Tuning a nanobody against an Onchocercidae protein

We start with a 122-residue nanobody, modelled against a lipocalin/cytosolic fatty-acid-binding domain protein from Onchocercidae. Every structure and binding effect here is computed; none is measured.

Target sequence: MKFLNAVIMLTCLAYEQVCGNVANVEAKLGQTVQLKFDKFIRNIDIELKYPENGTVYQKTIIKDGKITKYGVERFGKRIIYADGNLIIRDVKENDATSYIYKLGHYSQKIRLIILS

Starting nanobody: EVQLVESGGRLVRTGGSLRLSCAASGRTFSDYSMGWFRQAPGKEREVVAAIFSGFDYTWHADFVKGRFTISRDNAKNTVYLQMNSLKPEDTAVYYCAASSQGTTPLDVWDYWGQGTQVTVSS

Predicted starting complex, target first:
């Protein structure tokens, strides 16, 4: 495990956006939730699925610190983004997905889970 | 539509404090996100602080964090900027702004006041 710890640290630094950065945030419908990104993150994508085949794709909701046209269409005035904090009020079923951002070449995600 | 009138700008000494007020007129003040901006001579207008409609959240630019505090009173249709520990670099015309669609400090702000002058002397 000593040799493996060194490999795990390198793999988690390279992979940390994948393995160490899948954070789960839980909310109930209608609540306000905060998704905390690093302060300097200015681009956030949302993970979506095509209904016909379940293929996963992404669309940008925050670009250069501003909400995108798609972000407005999907969330309206229910979100704000400031200082790396995405705050969603009146959480809805369709908000329950992954919110993806990049650190360098690595993608990381925060997964929003709706509690029954 | 909303009309905004700032007040409270004056000359103060370095280290002093000042509270700016922005009175809003028009319907549904609580539906607007509110912001304070400033513009020093020869410089671009810059966002100082924001408070977002429908959220219990305030934002302050790093250059004023710990010194300035934005707040609002929906019953009085007024937004405030409490300015403490003032420095000569804070000398500027301060503007109140409103947005019906604002979701970030960098978004477009639709309505603007005429400004109030703050001058900080050594």
């Amino acid at each position: 495990m000593k040799f493996l710890n060194a490999v795990i640290m390198l793999t988690c630094l390279a992979y940390e956006q994948v393995c160490g950065n899948v954070a789960n945030v839980e909310a109930k419908l209608g609540q306000t939730v905060q998704l905390k990104f690093d302060k300097f993150i200015r681009n956030i994508d949302i993970e979506l699925k095509y209904p016909e085949n379940g293929t996963v794709y992404q669309k940008t909701i925050i670009k250069d610190g501003k909400i995108t046209k798609y972000g407005v269409e999907r969330f309206g005035k229910r979100i704000i983004y400031a200082d790396g904090n995405l705050i969603i009020r009146d959480v809805k079923e369709n908000d329950a997905t992954s919110y993806i951002y990049k650190l360098g070449h690595y993608s990381q995600k925060i997964r929003l889970i709706i509690l029954s | 539509e909303v009309q905004l009138v700032e007040s409270g700008g004056r000359l103060v000494r370095t280290g002093g404090s000042l509270r700016l007020s922005c009175a809003a007129s028009g319907r549904t003040f609580s539906d607007y996100s509110m912001g304070w901006f400033r513009q020093a001579p020869g410089k671009e207008r810059e966002v100082v602080a924001a408070i977002f409609s429908g959220f219990d959240y305030t934002w302050h630019a790093d250059f004023v964090k710990g010194r300035f505090t934005i707040s609002r009173d929906n019953a009085k249709n007024t937004v405030y900027l409490q300015m403490n520990s003032l420095k000569p670099e804070d000398t500027a015309v301060y503007y109140c702004a409103a947005s019906s669609q604002g979701t970030t400090p960098l978004d477009v702000w639709d309505y603007w006041g005429q400004g109030t002058q703050v001058t900080v002397s050594s």

Numbering runs sequentially along each chain, with no antibody scheme. The binder's CDR2 lays Phe52, Phe55, Tyr57 and Trp59 across target strands around Ile80, Ala82 and Ile87. Its CDR3 meets target Tyr81 and the loop carrying Lys66, while framework Asp62 pairs with target Lys39. Each variant is made from, and compared with, the best design so far, called the reference.

Binder Tyr57 rests on target Ile80, Ala82 and Ile87 and hydrogen-bonds to Asn85. How does Y57F stack up against the reference on predicted binding?

Result: Roughly level, so the reference stands. Phenylalanine keeps the packing without the hydrogen bond, suggesting that the hydroxyl adds little.

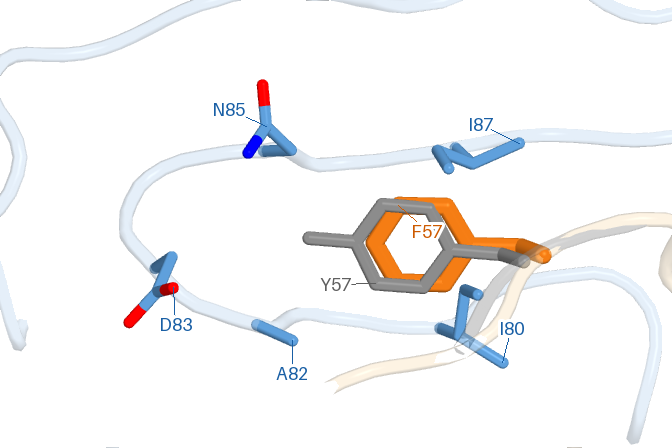
Y57F near target Ile80, Asn85 and Ile87, with the old side chain gray, the new one orange and target residues blue. Only one of the repeated predictions is pictured each time, with dashes for its possible hydrogen bonds; some don't hold up in repeat predictions, and the text doesn't count them.

Gly54, in the binder's CDR2, just grazes target Arg89. Assume G54E is introduced. Is binding predicted to drop?

Result: Yes, sharply, and no reliable pose emerges. Despite the nearby positive charge, this loop may need glycine's small size or backbone freedom.

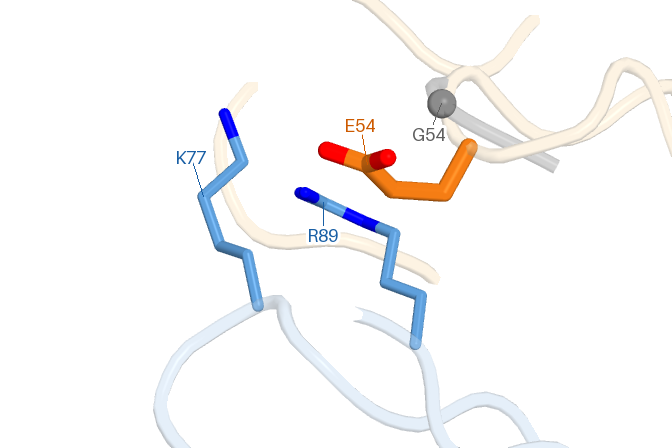
G54E laid onto the reference pose, near target Lys77 and Arg89.

Return to binder Tyr57, whose ring covers target Ile80, Ala82 and Ile87. Is the Y57S variant predicted to bind more strongly?

Result: No, far more weakly, and its placement is uncertain. Serine is probably too small and polar to cover that hydrophobic patch.

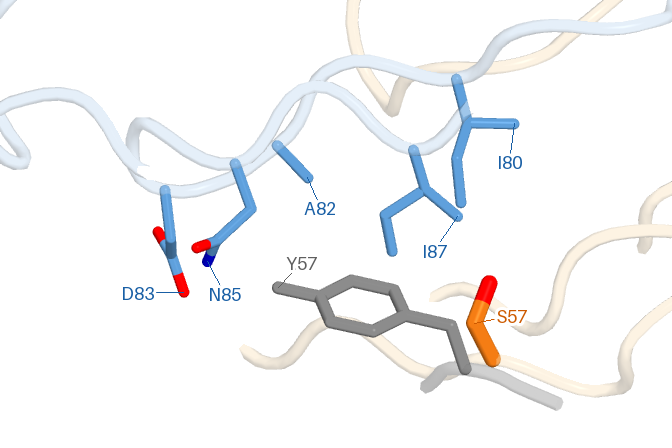
Y57S laid onto the reference pose, near target Ile80, Ala82 and Ile87.

In CDR3, binder Ser100 hydrogen-bonds through its backbone to target Lys77. Is S100T expected to make a stronger binder?

Result: No, it is predicted to bind about as well, and serine stays. The backbone bond survives, as suits a contact that needs no particular side chain, and binder Thr103 gains contact with target Ile67.

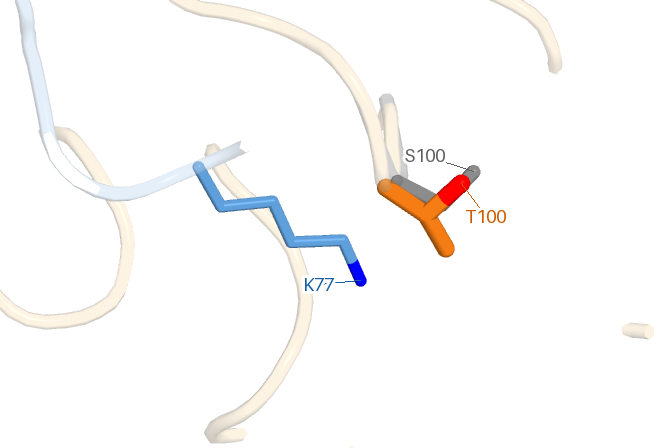
S100T beside target Lys77.

Binder Phe55 nestles among target Arg78, Ile79, Ile80, Ile87 and Arg89. Is predicted binding enhanced by F55Y?

Result: No, it is greatly diminished, with no dependable pose. Only a hydroxyl is added, so this largely hydrophobic site may lack room or a hydrogen-bond partner for it.

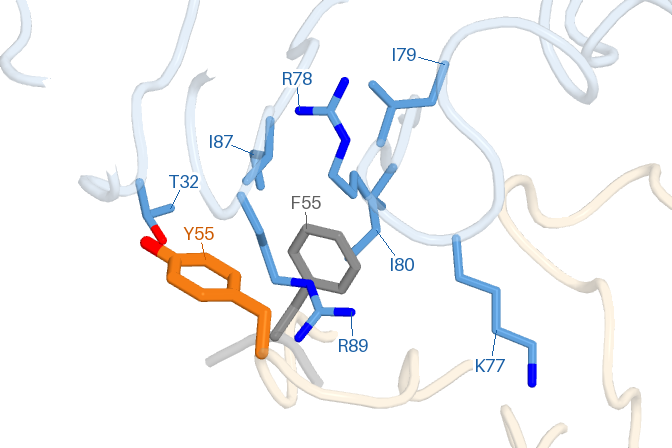
F55Y among target Arg78, Ile79, Ile80, Ile87 and Arg89.

Y57T puts a short, branched side chain where the binder's ring meets target Ile80, Ala82 and Ile87. How does it compare with the reference on computed binding?

Result: Far behind, without a settled pose. Since phenylalanine is tolerated while serine and threonine are not, the ring appears to be what matters.

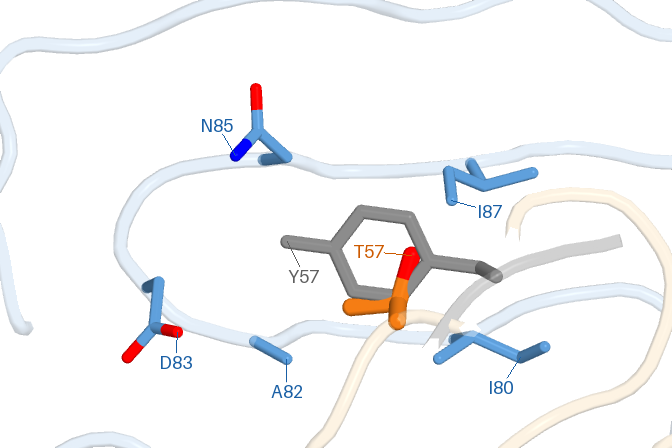
Y57T near target Ile80, Ala82 and Ile87.

Binder Ser33, in CDR1, has no consistent target contact, while Pro105, in CDR3, leans on target Ala82. Suppose S33N and P105A arrive together. Is binding predicted to drop?

Result: No, it is predicted to rise, and this variant becomes the reference. The pose shifts: Ala105 meets target Lys66, while Asn33 still lacks a steady partner. Binder Gly102 forms a backbone-to-backbone hydrogen bond with target Tyr81, binder Phe52 reaches target Ala82, and binder Thr103 trades target Ile79 for Lys66. Binder Lys65 loses its salt bridge to target Asp83, and binder Ser100 its bond to target Lys77. Removing proline may let CDR3 resettle, but neither mutation can be credited alone.

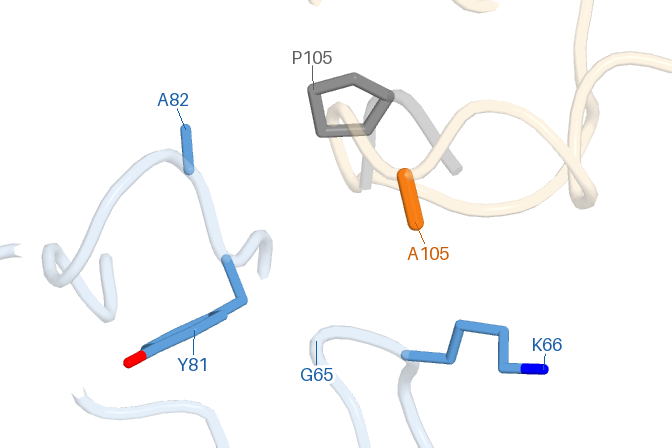
P105A near target Gly65, Lys66, Tyr81 and Ala82.

Binder Phe52 now lies against target Ile80 and Ala82. Is the F52Y variant predicted to bind more strongly?

Result: No, much more weakly, and it cannot be placed with confidence. Burying a hydroxyl against these nonpolar residues is a plausible cost.

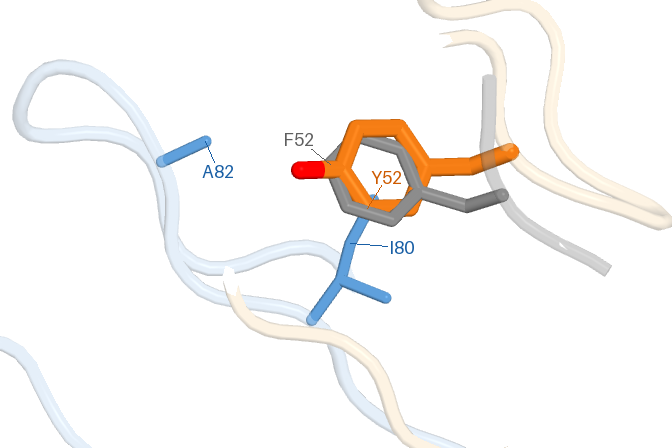
F52Y beside target Ile80 and Ala82.

Binder Thr103 fits against target Lys66, Ile67 and Tyr81. Is T103L a stronger binder in the predictions?

Result: No, a far weaker one, with no trustworthy pose. Leucine may be too bulky, or threonine's hydroxyl and branching may help shape the loop.

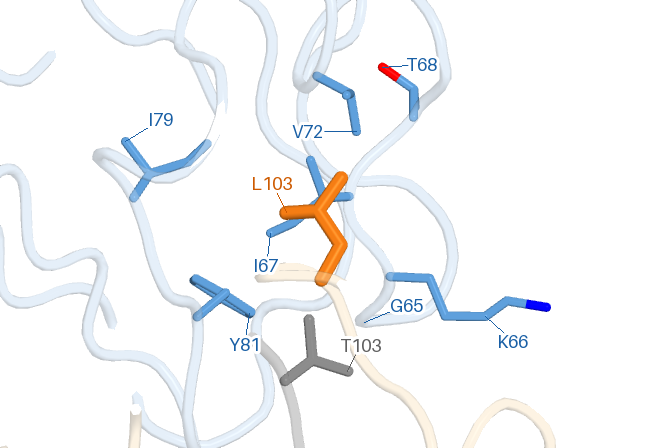
T103L laid onto the reference pose, near target Lys66, Ile67 and Tyr81.

Its CDR3 neighbour Thr104 now touches target Ala82. Is computed binding enhanced by T104E?

Result: No, it is heavily diminished. Glu104 keeps that contact and hydrogen-bonds to the backbone of target Asp83. Binder Thr103 gains bonds to the backbones of target Gly65 and Tyr81 but loses its packing against Lys66 and Ile67. That loss, or placing an acid beside an acid, may outweigh the new bonds.

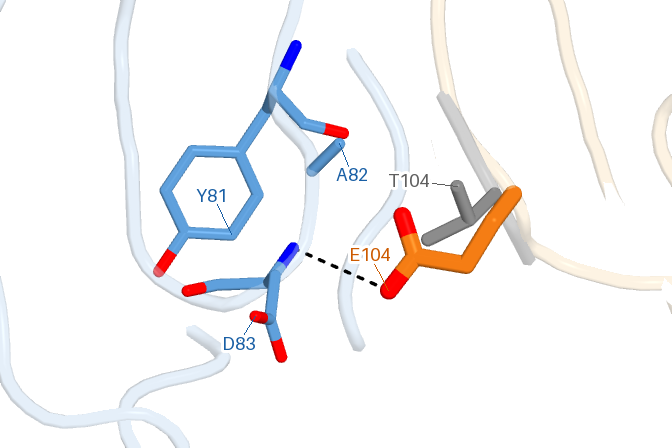
T104E near target Tyr81, Ala82 and Asp83.

T104K puts a positive charge at the same binder position, beside target Ala82. Where does its predicted binding stand against the reference?

Result: Far behind. Lys104 contacts target Asp83, and binder Asp62 no longer sits near that like charge, but binder Thr103 loses target Lys66. With both charges faring badly, the cost of stripping water from a charged group is a likely explanation.

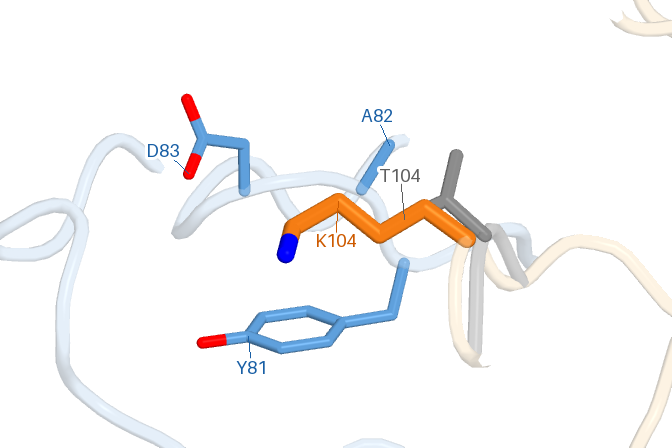
T104K near target Tyr81, Ala82 and Asp83.

Assume T104I gives the binder a hydrophobic side chain where threonine meets target Ala82. Is binding predicted to drop?

Result: No, it is predicted to rise, and T104I joins the reference. Ile104 lies against target Ala82 and Asp83. Binder Phe52 loses target Ala82, and binder Asp62 is no longer close to target Asp83. Isoleucine probably helps by keeping threonine's branching while adding nonpolar surface.

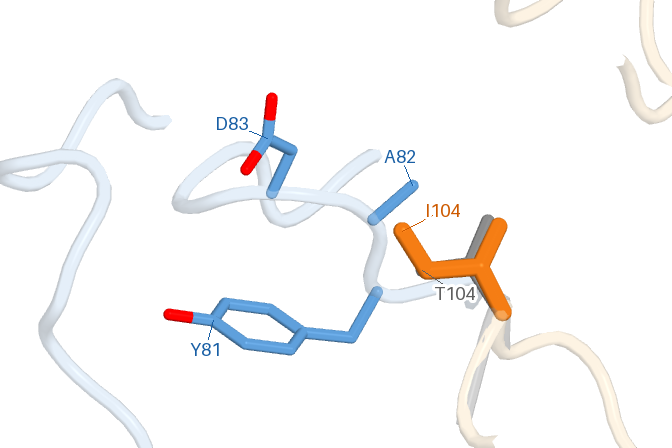
T104I near target Tyr81, Ala82 and Asp83.

Binder Gln101, in CDR3, touches target Ile67 and hydrogen-bonds to its backbone. Is the Q101Y variant predicted to bind more strongly?

Result: No, far more weakly. Tyr101 holds no steady target contact. Elsewhere, binder Tyr57 regains its bond to target Asn85, and binder Asp62 again approaches target Asp83. Losing glutamine's hold on the target loop is the likely cause.

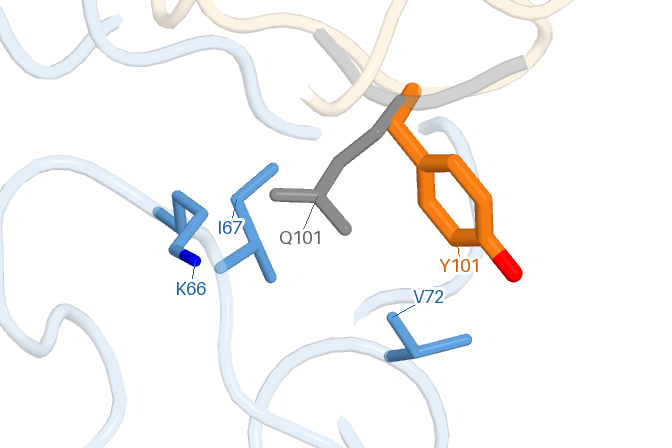
Q101Y near target Lys66, Ile67 and Val72.

Binder Ala105 sits against target Lys66. Is A105T expected to be a stronger binder?

Result: No, its predicted binding is comparable, so alanine stays. Threonine keeps the contact and adds a hydrogen bond to the backbone of target Gly65, perhaps merely replacing one made with water.

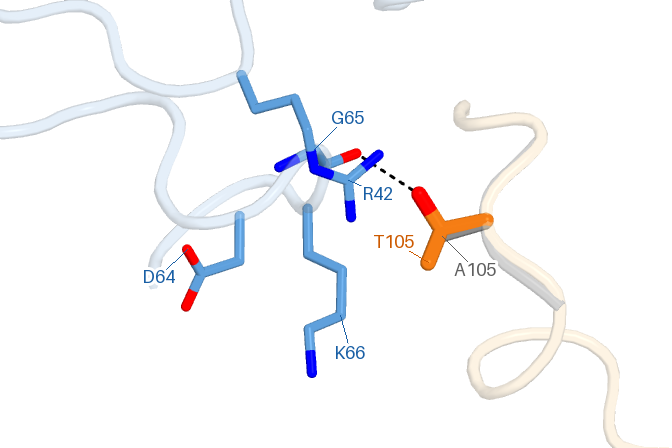
A105T near target Asp64, Gly65 and Lys66.

Binder Gly54 now bonds through its backbone to target Arg89, while binder Ser100 has no steady partner. Is predicted binding enhanced by G54Y with S100D?

Result: No, it is diminished. Tyr54 keeps the bond and rests against target Arg89, and Asp100 brushes target Lys77. These contacts do not explain the decline, and the two mutations' effects cannot be separated.

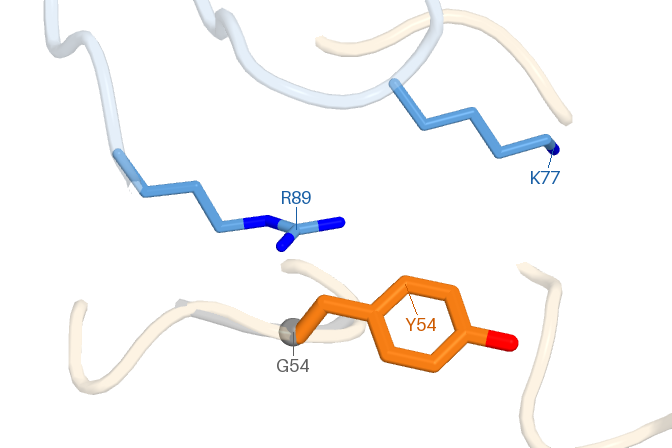
G54Y near target Lys77 and Arg89.

Binder Phe52 contacts target Ile80. How does F52W, with its larger ring system, stack up on predicted binding?

Result: Roughly level, and phenylalanine stays. Trp52 still covers target Ile80, while binder Asp62 nears target Asp83. That tolerance suggests tyrosine's trouble here comes from its hydroxyl more than its size.

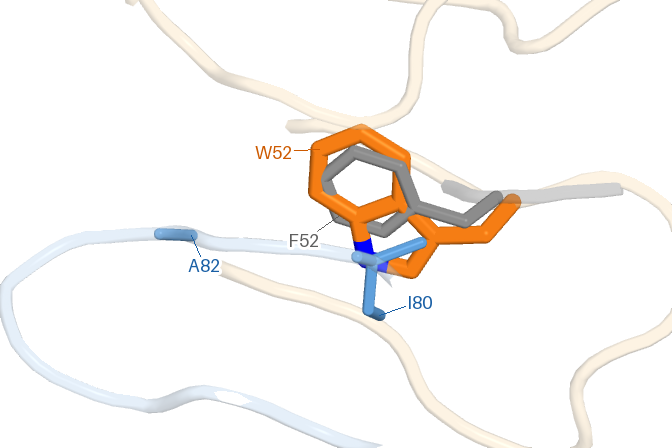
F52W beside target Ile80 and Ala82.

While binder Phe52 covers target Ile80, binder Trp59 lies on target Ala82 and Asp83, hydrogen-bonding to the latter. Suppose we combine F52K and W59Y. Is binding predicted to drop?

Result: Yes, steeply, and the pose is unresolved. A charge against isoleucine could be responsible, as could the smaller ring at position 59, or both.

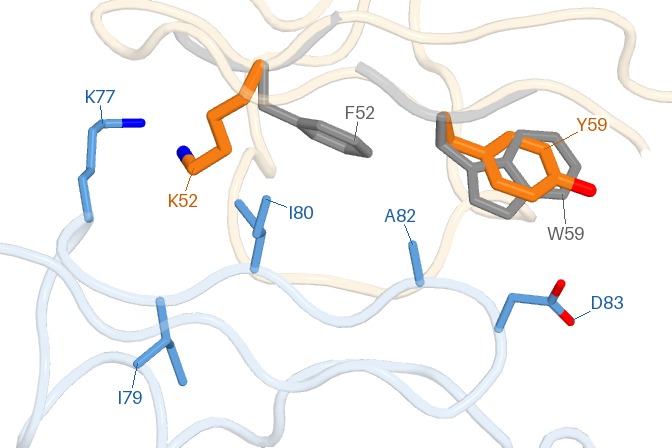
F52K and W59Y laid onto the reference pose, near target Ile80, Ala82 and Asp83.

Binder Ser100 still makes no lasting target contact. Is the S100R variant predicted to bind more strongly?

Result: No, it appears comparable and is not kept. Arg100 only skims target Lys77, and its charge can probably remain in water.

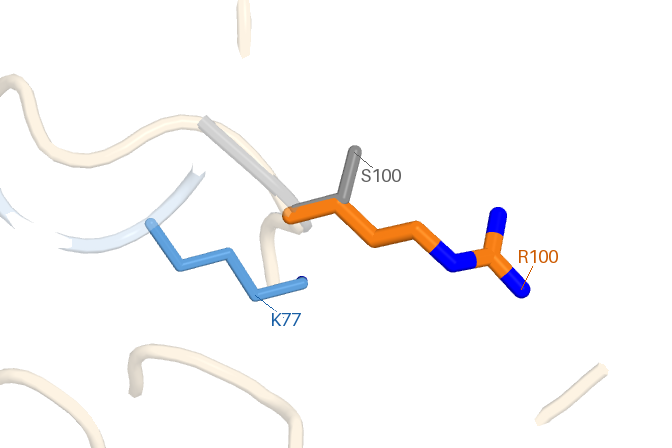
S100R beside target Lys77.

Binder Trp109, in CDR3, also lacks a steady target contact. Is W109Y expected to be a stronger binder?

Result: Yes, it is predicted to be stronger and becomes the reference. Tyr109 has no steady target partner either, so the contacts leave the gain unexplained; an effect on loop shape is possible.

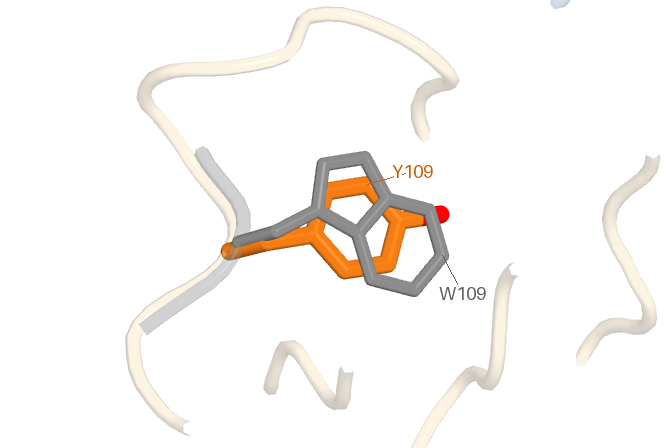
W109Y, with no target residue close enough to draw.

The best design overall carries S33N, T104I, P105A and W109Y. It has a confidently modelled interface and is predicted to bind far better than the start.

Final nanobody: EVQLVESGGRLVRTGGSLRLSCAASGRTFSDYNMGWFRQAPGKEREVVAAIFSGFDYTWHADFVKGRFTISRDNAKNTVYLQMNSLKPEDTAVYYCAASSQGTIALDVYDYWGQGTQVTVSS

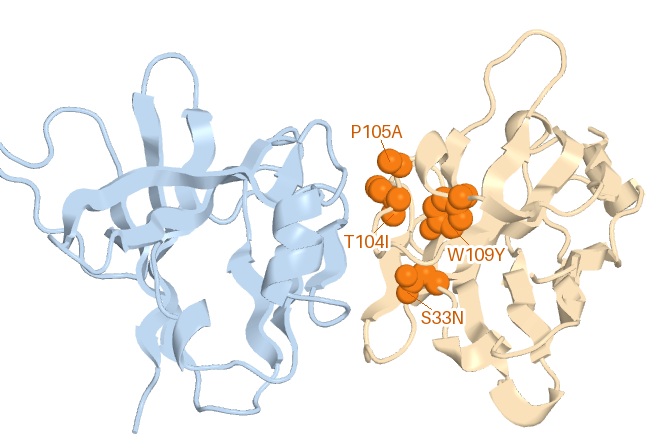
The whole final complex, with the target pale blue, the binder pale orange and side chains that differ from the start as orange spheres.

What, then, does this target want? Over its strands, the predictions favor an aromatic CDR2: phenylalanine at binder position 55, phenylalanine or tryptophan at 52, and tyrosine or phenylalanine at 57. Binder Trp59 covers target Ala82 and Asp83, though it is never varied alone, and glycine remains the best-supported choice at binder position 54.

In CDR3, they favor Gln101 and Thr103 against the target's Lys66–Ile67 loop, Gly102's backbone paired with target Tyr81, hydrophobic isoleucine at 104, and a small alanine or threonine at 105. The final model also has binder Asp107 and Val108 against target Lys66, the aspartate forming a salt bridge, as binder Asp62 does with target Lys39. Binder position 100 is fairly permissive, and tyrosine is preferred to tryptophan at 109.

The predictions argue against giving the binder tyrosine at 52, 55 or 101, small polar residues at 57, glutamate at 54, leucine at 103, or either charge at 104. Where a variant adds a hydrogen bond, that alone is no guarantee of better predicted binding.